# Antibody Fv variants against a Sporosarcina glutaredoxin family protein

The target is a glutaredoxin family protein from Sporosarcina.

Target sequence: MTPQATVYVSSTCTYCTMMTNYLDEQKISYETVNISLDQEAGKRLVKTTGQMGVPQTKLKDVWILGFDPEGVQKALHGEAQ

Starting Fv, numbered sequentially along each chain: VH: QVQLQQSGPRLVRPSQTLSLTCAISGDSNPDDIYLYSWIRQSPSRGLEWLGRTFDDPDYKNDYAVSVKSRITVNPDTSRNQFTLQLNSVTPEDTALYYCARTTFIITPEKEEEKFYWGQGTLVTVSS VL: QSALTQPASVSGSPGQSITISCTGTSSGVKNLAFVNWYQQHPDKAPKVLLYELSKRASGVSSRFSGSKSGNTASLTISGLQAEDQADYHCSSYSPSLGEVFGGGTKLTVL

Structure prediction before any mutation:
């Protein structure tokens, strides 16, 4: 099964944990990419979104920056961010 | 010891192209990722981000929507500098222009300066 | 009509704590992510104080702290000092607008 979302995280990140807890509660499948361990993924992330911070979540071809439950719901329902 | 030194004209006539250069002195760390940006400041609009670039040709620049049709930011890694070109200027492009370098560091809790700004170049667009 | 709203001015006395707000508008930035805060003294370039909401830049005093509640980020300056008198700017990234700045806040230390 391909996960619905990809969550970019760092090794120590409170907002990242809050985001993955939210996705768990909403029963949204996801995988994580730890940019502290995968430098090339971090580089691609920054060049794609222009942001160095985490979490950043890709869901249904939409980027959700930071901890953003409303953004998750909008992406699920096809609403503009 | 990193310093960003700006150069370029201070007076540009309407309809011409504004060209500024930002030269970077001091060592860079090959393990770090650097973002290069131009920002301007005016009394009427405050601080306004214009665009940013990497020195990697595989990744596209990102520009503010308000200037996207007129702006080019070009890296020149062989001279450790980057440039701004803004075409078809009007008096509303009169502003204090800054260049900036932002460091993306993989190592957590590393305490070093990540943010460098040039001294600013006041550009007047006037006949 | 900025995409980020800041109060135009804030004042405080030495030793007090003050807070400067930065709020996303419904037509602009609807979720504040990775807010940066800048200090700007007269005739100087802006200096990054905080980035990614609450991380202090190198050499920035722990008197400066950042937080967020809902769509409002806050810069708090504790133990206010005369040299804190400056303009303060916030910025955030919006996928539709790019990097956006607030209108700035003039802090006066009385």
């Amino acid at each position: 099964m391909t996960p619905q979302a990809t969550v970019y995280v760092s090794s120590t990140c409170t907002y990242c944990t809050m985001m993955t807890n939210y996705l768990d509660e909403q029963k949204i499948s996801y995988e994580t990419v730890n940019i502290s361990l995968d430098q090339e993924a971090g580089k691609r992330l920054v060049k794609t979104t222009g942001q160095m911070g985490v979490p950043q979540t890709k869901l249904k071809d939409v980027w959700i920056l930071g901890f953003d439950p409303e953004g998750v719901q909008k992406a699920l329902h096809g609403e503009a961010q | 010891q990193v310093q960003l030194q700006q150069s370029g004209p201070r007076l540009v006539r309407p309809s011409q192209t504004l060209s500024l250069t930002c030269a970077i002195s001091g060592d860079s760390n090959p393990d770090d990722i650097y973002l290069y940006s131009w920002i301007r400041q005016s009394p009427s609009r405050g601080l306004e981000w214009l665009g940013r670039t990497f020195d990697d040709p595989d990744y596209k620049n990102d520009y503010a929507v308000s200037v996207k049709s007129r702006i080019t930011v070009n890296p020149d890694t062989s001279r450790n500098q980057f440039t701004l070109q803004l075409n078809s200027v009007t008096p509303e492009d009169t502003a204090l222009y800054y260049c900036a370098r932002t460091t993306f560091i993989i190592t957590p809790e590393k305490e070093e300066e990540k943010f460098y700004w040039g001294q600013g170049t006041l550009v007047t667009v006037s006949s | 009509q900025s995409a980020l709203t800041q109060p135009a001015s804030v004042s405080g006395s030495p030793g007090q704590s003050i807070t400067i707000s930065c709020t996303g508008t419904s037509s602009g930035v609807k979720n504040l992510a990775f807010v940066n805060w800048y200090q700007q003294h007269p005739d100087k370039a802006p200096k990054v104080l905080l980035y990614e909401l609450s991380k202090r830049a190198s050499g920035v005093s722990s008197r400066f702290s950042g937080s967020k509640s809902g769509n409002t980020a806050s810069l708090t300056i504790s133990g206010l000092q005369a040299e804190d008198q400056a303009d303060y700017h916030c910025s955030s990234y919006s996928p539709s607008l790019g990097e956006v700045f607030g209108g700035g806040t003039k802090l006066t230390v009385l």

All structures and binding changes here are computational predictions, not laboratory measurements.

## Step 1: heavy D56T, light K30V and A33Y

With heavy D56T and light K30V and A33Y, the Fv is predicted to bind far worse. Heavy T56 loses the salt bridge to target K47, while light V30 removes a like charge near target K74. Light A33 rested on target L65; the tyrosine instead reaches Y15, G66 and F67, hydrogen-bonding to the F67 backbone. The pose shifts, possibly to accommodate the larger ring. The start remains the working design.

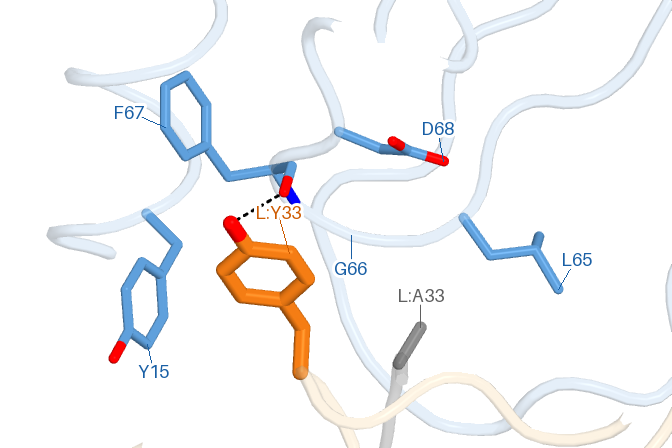
Light A33Y, old side chain gray and new orange, with target Y15, L65, G66 and F67 in blue. Each close-up shows one of several predicted models, with close polar atoms joined by dashes; the text goes by what most predictions agree on, which may be fewer bonds.

## Step 2: heavy P30S, I33V and F104A

Heavy P30S, I33V and F104A are predicted to be tolerated, with no clear gain, and are not kept. Heavy position 30 has no steady contact either way, and V33 still meets target K43. Heavy A104 gives up target V46 but retains M52, suggesting that a ring is dispensable here.

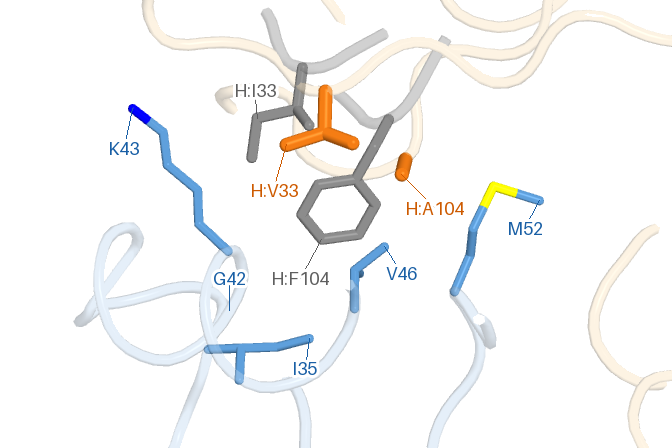
Heavy F104A and I33V with target K43, V46 and M52.

## Step 3: heavy F54E and D56F

The heavy swaps F54E and D56F are predicted to weaken binding and are dropped. Heavy E54 abandons the ring's contacts with target V46 and K47. Heavy F56 lies against target K43 and K47 but cannot form the aspartate's salt bridge. Exchanging the places of ring and acid apparently compensates for too little.

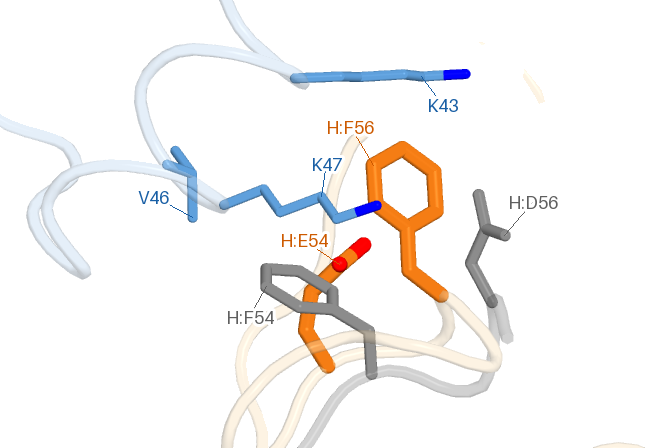
Heavy F54E and D56F with target K43, V46 and K47.

## Step 4: heavy F104M, light N31G

Heavy F104M with light N31G leaves predicted binding about the same. The flexible, nonpolar methionine covers target V46 and M52 and also reaches Q51. Light G31 loses a hydrogen bond to the target L65 backbone and contact with D68. These effects may be small or may cancel, and the working design is unchanged.

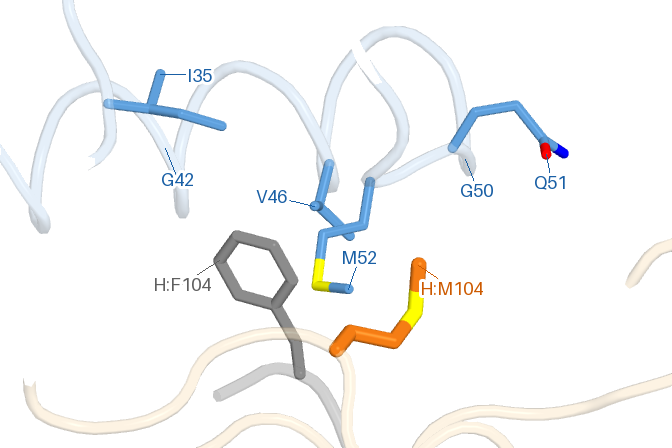
Heavy F104M with target V46, Q51 and M52.

## Step 5: heavy R52V and F104D, light Y93Q

Combining heavy R52V and F104D with light Y93Q gives a far poorer predicted binder, which is discarded. The complex cannot be placed reliably, so its contacts are unknown. Plausible costs are losing heavy R52's hydrogen bond to the target G50 backbone, putting a charge beside nonpolar target V46 and M52, and removing light Y93's ring from target Q51 and L65.

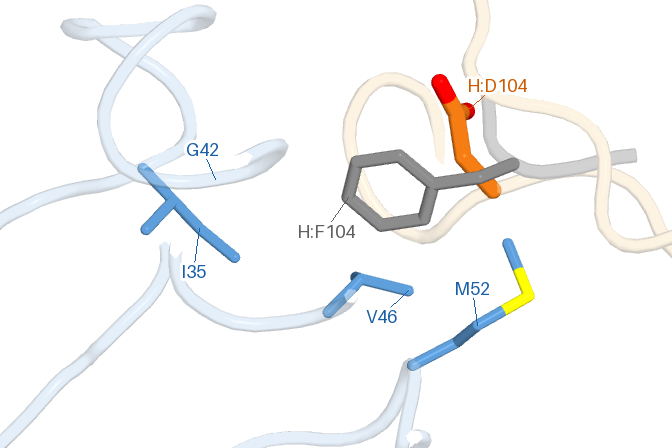
Heavy F104D with target I35, G42, V46 and M52.

## Step 6: heavy D31E, L35N and Y59V

The variant with heavy D31E, L35N and Y59V is predicted to bind about as well as the working design, which stays. Heavy E31 only grazes target K43, and heavy position 35 makes no steady contact as leucine or asparagine. Heavy V59 still lies against target K47, so the tyrosine ring seems to add little.

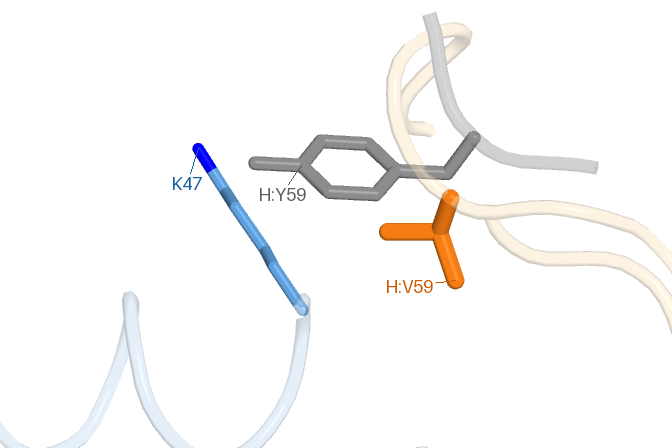
Heavy Y59V with target K47, the old binder overlaid on the new pose.

## Step 7: heavy F104L, light E52S

Heavy F104L and light E52S are predicted to be neutral together and are not adopted. Heavy L104 holds target M52 but loses V46, and the short light S52 scarcely reaches target G53. Heavy E111 gains a hydrogen bond to target S36 and heavy E113 meets target M52, perhaps offsetting the losses.

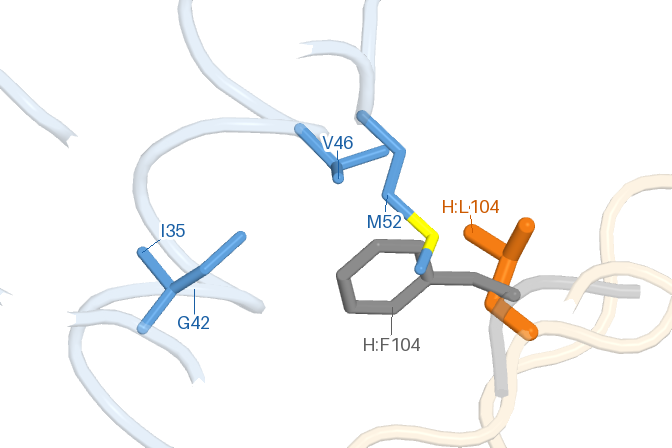
Heavy F104L with target V46 and M52.

## Step 8: heavy Y59R and F104Y, light N31E

Swapping in heavy Y59R, heavy F104Y and light N31E has little effect on predicted binding. Heavy Y104 adds target G42 to V46 and M52. Heavy R59 leaves target K47, possibly through charge repulsion, and light E31 stays on target D68 but loses the L65 backbone hydrogen bond. None is carried forward.

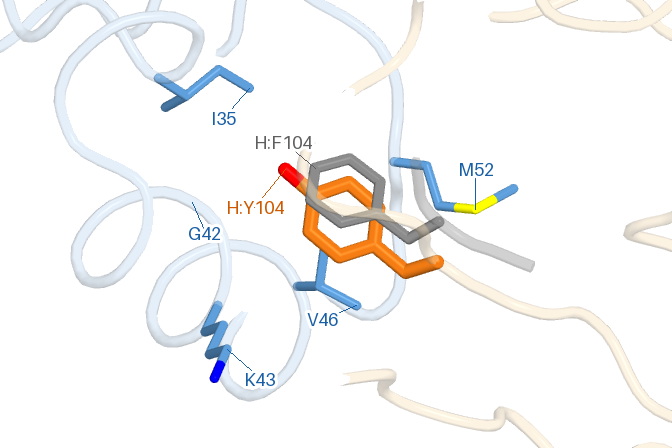
Heavy F104Y with target G42, V46 and M52.

## Step 9: heavy R52L and I106Y, light N31M

With heavy R52L and I106Y plus light N31M, the Fv is predicted to bind more weakly, so the working design stands. The leucine and methionine side chains cannot replace the hydrogen bonds to the target backbone at G50 and L65. Heavy Y106 leaves target Q39 and only brushes S36. Losing these polar anchors may explain the accompanying shift in pose.

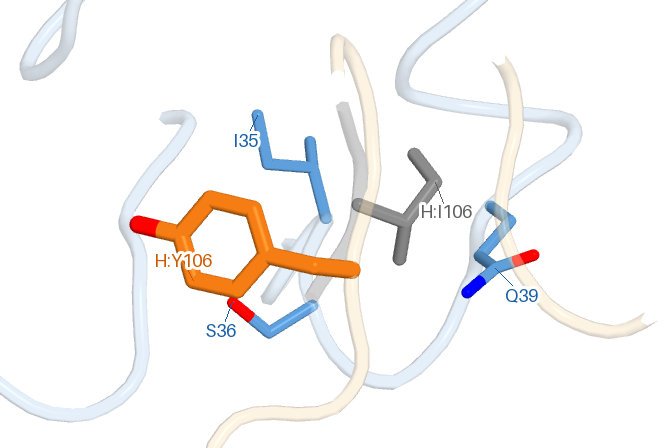
Heavy I106Y with target I35, S36 and Q39.

## Step 10: light F34Q and Y93L

Light F34Q and Y93L are predicted to be severely damaging and are rejected. Light F34 had spread across target Q51, G53, V54, Q56, L65 and G66, with light Y93 sharing Q51 and L65. No dependable pose emerges without them. Glycines expose backbone that a flat ring can lie on, and a flexible, polar glutamine probably covers it poorly.

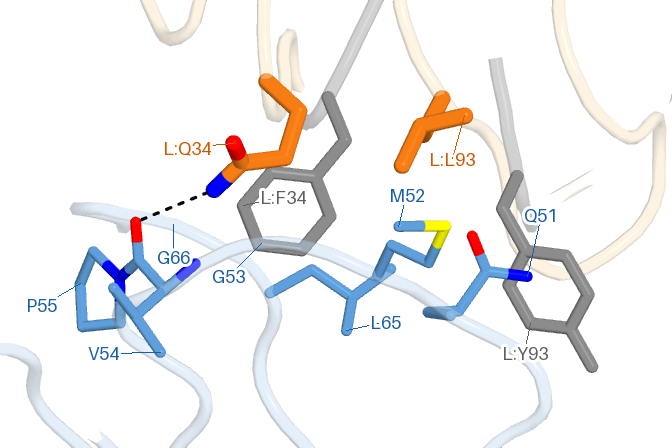
Light F34Q and Y93L with target Q51, G53, V54, L65 and G66.

## Step 11: heavy L35F and F54Q, light L53D

With heavy L35F and F54Q plus light L53D, the Fv is predicted to bind better and becomes the working design. Heavy F35 reaches target V46 and G50, where leucine had no steady contact. Heavy Q54 leaves target V46 and only skims K47. Light D53 largely withdraws from target Y15, which light K68 now engages. The new ring plausibly fills a gap, although no swap is tested alone.

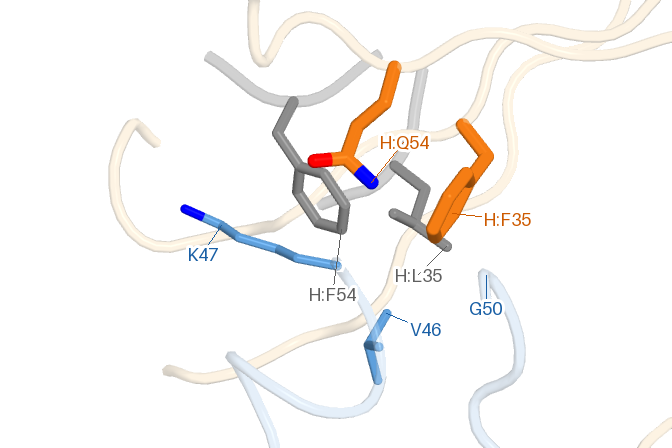
Heavy L35F and F54Q with target V46, K47 and G50.

## Step 12: heavy D31R and I33N, light Y93Q

Heavy D31R and I33N with light Y93Q are predicted to weaken binding and are set aside. Heavy I33 had lain along the target helix at K43, V46 and K47. In the altered pose, heavy R31 and N33 make only faint contact around target T12, and light Q93 leaves target Q51 and L65. A polar replacement for isoleucine and a positive charge near target K43 may both disfavor the earlier arrangement.

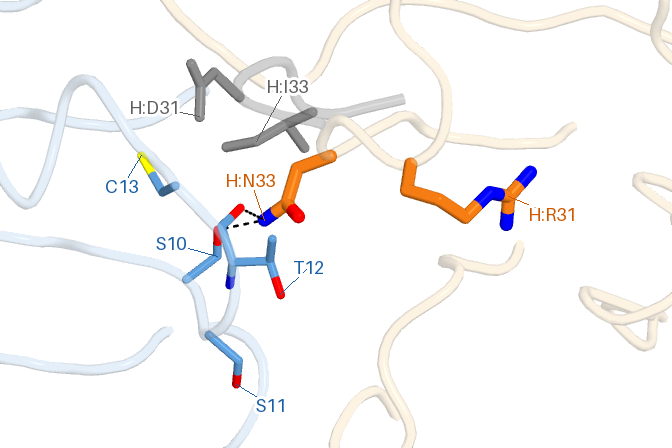
Heavy I33N and D31R with target S10 to C13, the old binder overlaid on the new pose.

## Step 13: light N31H, F34V and Y93Q

The light N31H, F34V and Y93Q variant is predicted to bind far more weakly and is not retained. Its pose is too uncertain to assign contacts. The swaps remove light N31, by now hydrogen-bonded to the target F67 backbone, and both rings over target Q51 and L65. Valine is nonpolar but probably too small to span the surface that light F34 covered.

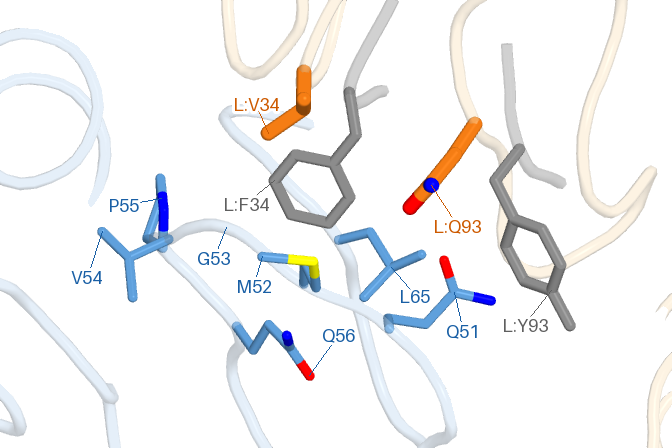
Light F34V and Y93Q with target Q51, G53, V54, Q56 and L65.

## Step 14: heavy Y59F and F104M, light Y93A

Heavy Y59F and F104M with light Y93A are predicted to be tolerated, without displacing the working design. Heavy F59 remains marginal at target K47, and heavy M104 covers target V46, G50 and M52. Light A93 hardly reaches target Q51 and L65. Tolerance of this truncation suggests that losing light F34 mattered more than losing Y93 in steps 10 and 13.

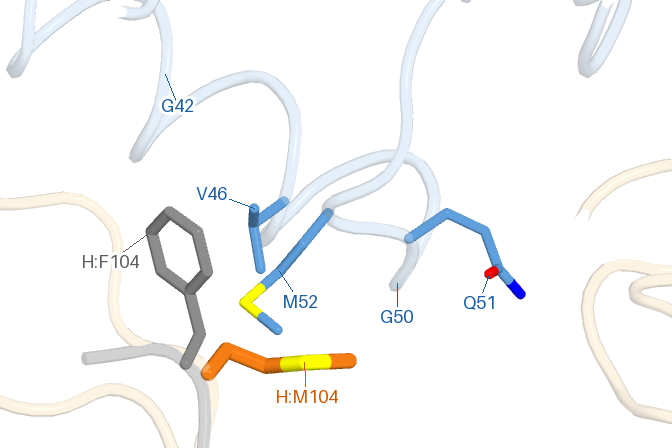
Heavy F104M with target V46, G50 and M52.

## Step 15: heavy E113I, light P95E

Heavy E113I and light P95E are predicted to strengthen binding greatly, and both enter the working design. Heavy I113 settles on target M52, where the glutamate had no steady contact, and heavy I106 joins it. Light position 95 moves from target L65 to W63. Fuller nonpolar enclosure of target M52 is a plausible cause, perhaps outweighing the lost bonds from heavy R52 to target G50 and heavy D56 to target K47.

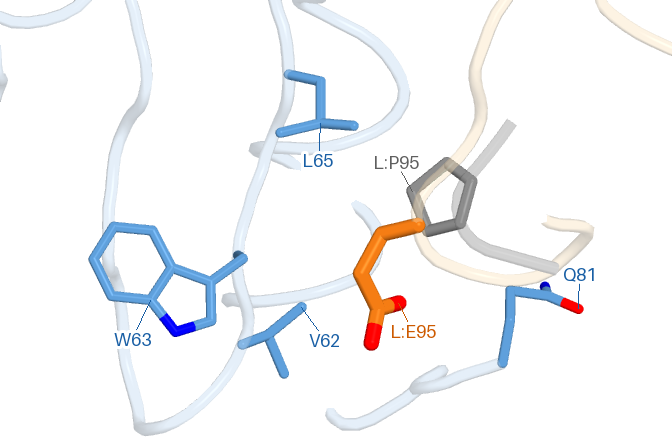
Light P95E with target W63 and L65.

## Step 16: heavy E111R, light G28D and E95P

Heavy E111R with light G28D and E95P gives a better predicted binder, and all are kept. Heavy R111 stays against target M52 and donates a hydrogen bond to the target I35 backbone, which a glutamate side chain cannot do. Light D28 has no steady contact, though neighboring S27 now hydrogen-bonds to target K74. The restored light P95 returns to target L65. This reversal suggests that light E95 was not essential, but the accompanying swaps leave its effect unresolved.

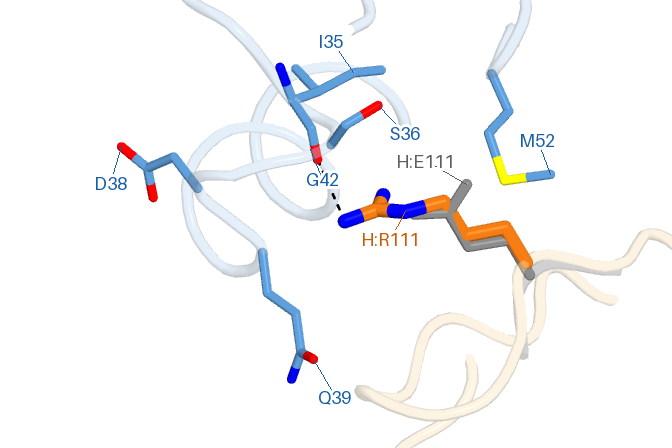
Heavy E111R with target I35, Q39 and M52.

## Final design

The step 16 variant is the best overall and is predicted to bind far better than the start, with a confidently modelled interface. It carries heavy L35F, F54Q, E111R and E113I, and light G28D and L53D.

Final sequence: VH: QVQLQQSGPRLVRPSQTLSLTCAISGDSNPDDIYFYSWIRQSPSRGLEWLGRTQDDPDYKNDYAVSVKSRITVNPDTSRNQFTLQLNSVTPEDTALYYCARTTFIITPEKREIKFYWGQGTLVTVSS VL: QSALTQPASVSGSPGQSITISCTGTSSDVKNLAFVNWYQQHPDKAPKVLLYEDSKRASGVSSRFSGSKSGNTASLTISGLQAEDQADYHCSSYSPSLGEVFGGGTKLTVL

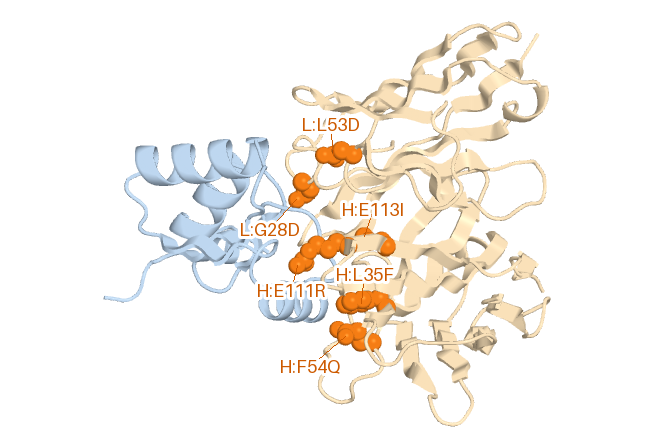
The final complex, target pale blue and binder pale orange, with side chains that differ from the start as orange spheres.

## What the target wants from a binder

The predictions favor an aromatic ring at light 34, spanning the target surface around G53, V54, L65 and G66. They also favor nonpolar side chains at heavy 104, 106 and 113 around target M52, and isoleucine and phenylalanine at heavy 33 and 35 against target V46 and K47. Heavy 104 is permissive, accepting alanine, leucine, methionine or tyrosine in place of phenylalanine.

Around this core, the favored design hydrogen-bonds to the target backbone: heavy R52 to T49, heavy Q54 to K47, heavy R111 to I35 and light N31 to L65. Light N31 appears replaceable, as does heavy Y59.

The predictions argue against replacing light F34, adding bulk at light 33, placing an acid at heavy 104, making heavy 33 polar or making heavy 52 aliphatic. Glutamine and leucine at light 93 also appear only in poorer predicted binders. Because every swap comes in a combination, each preference is an inference.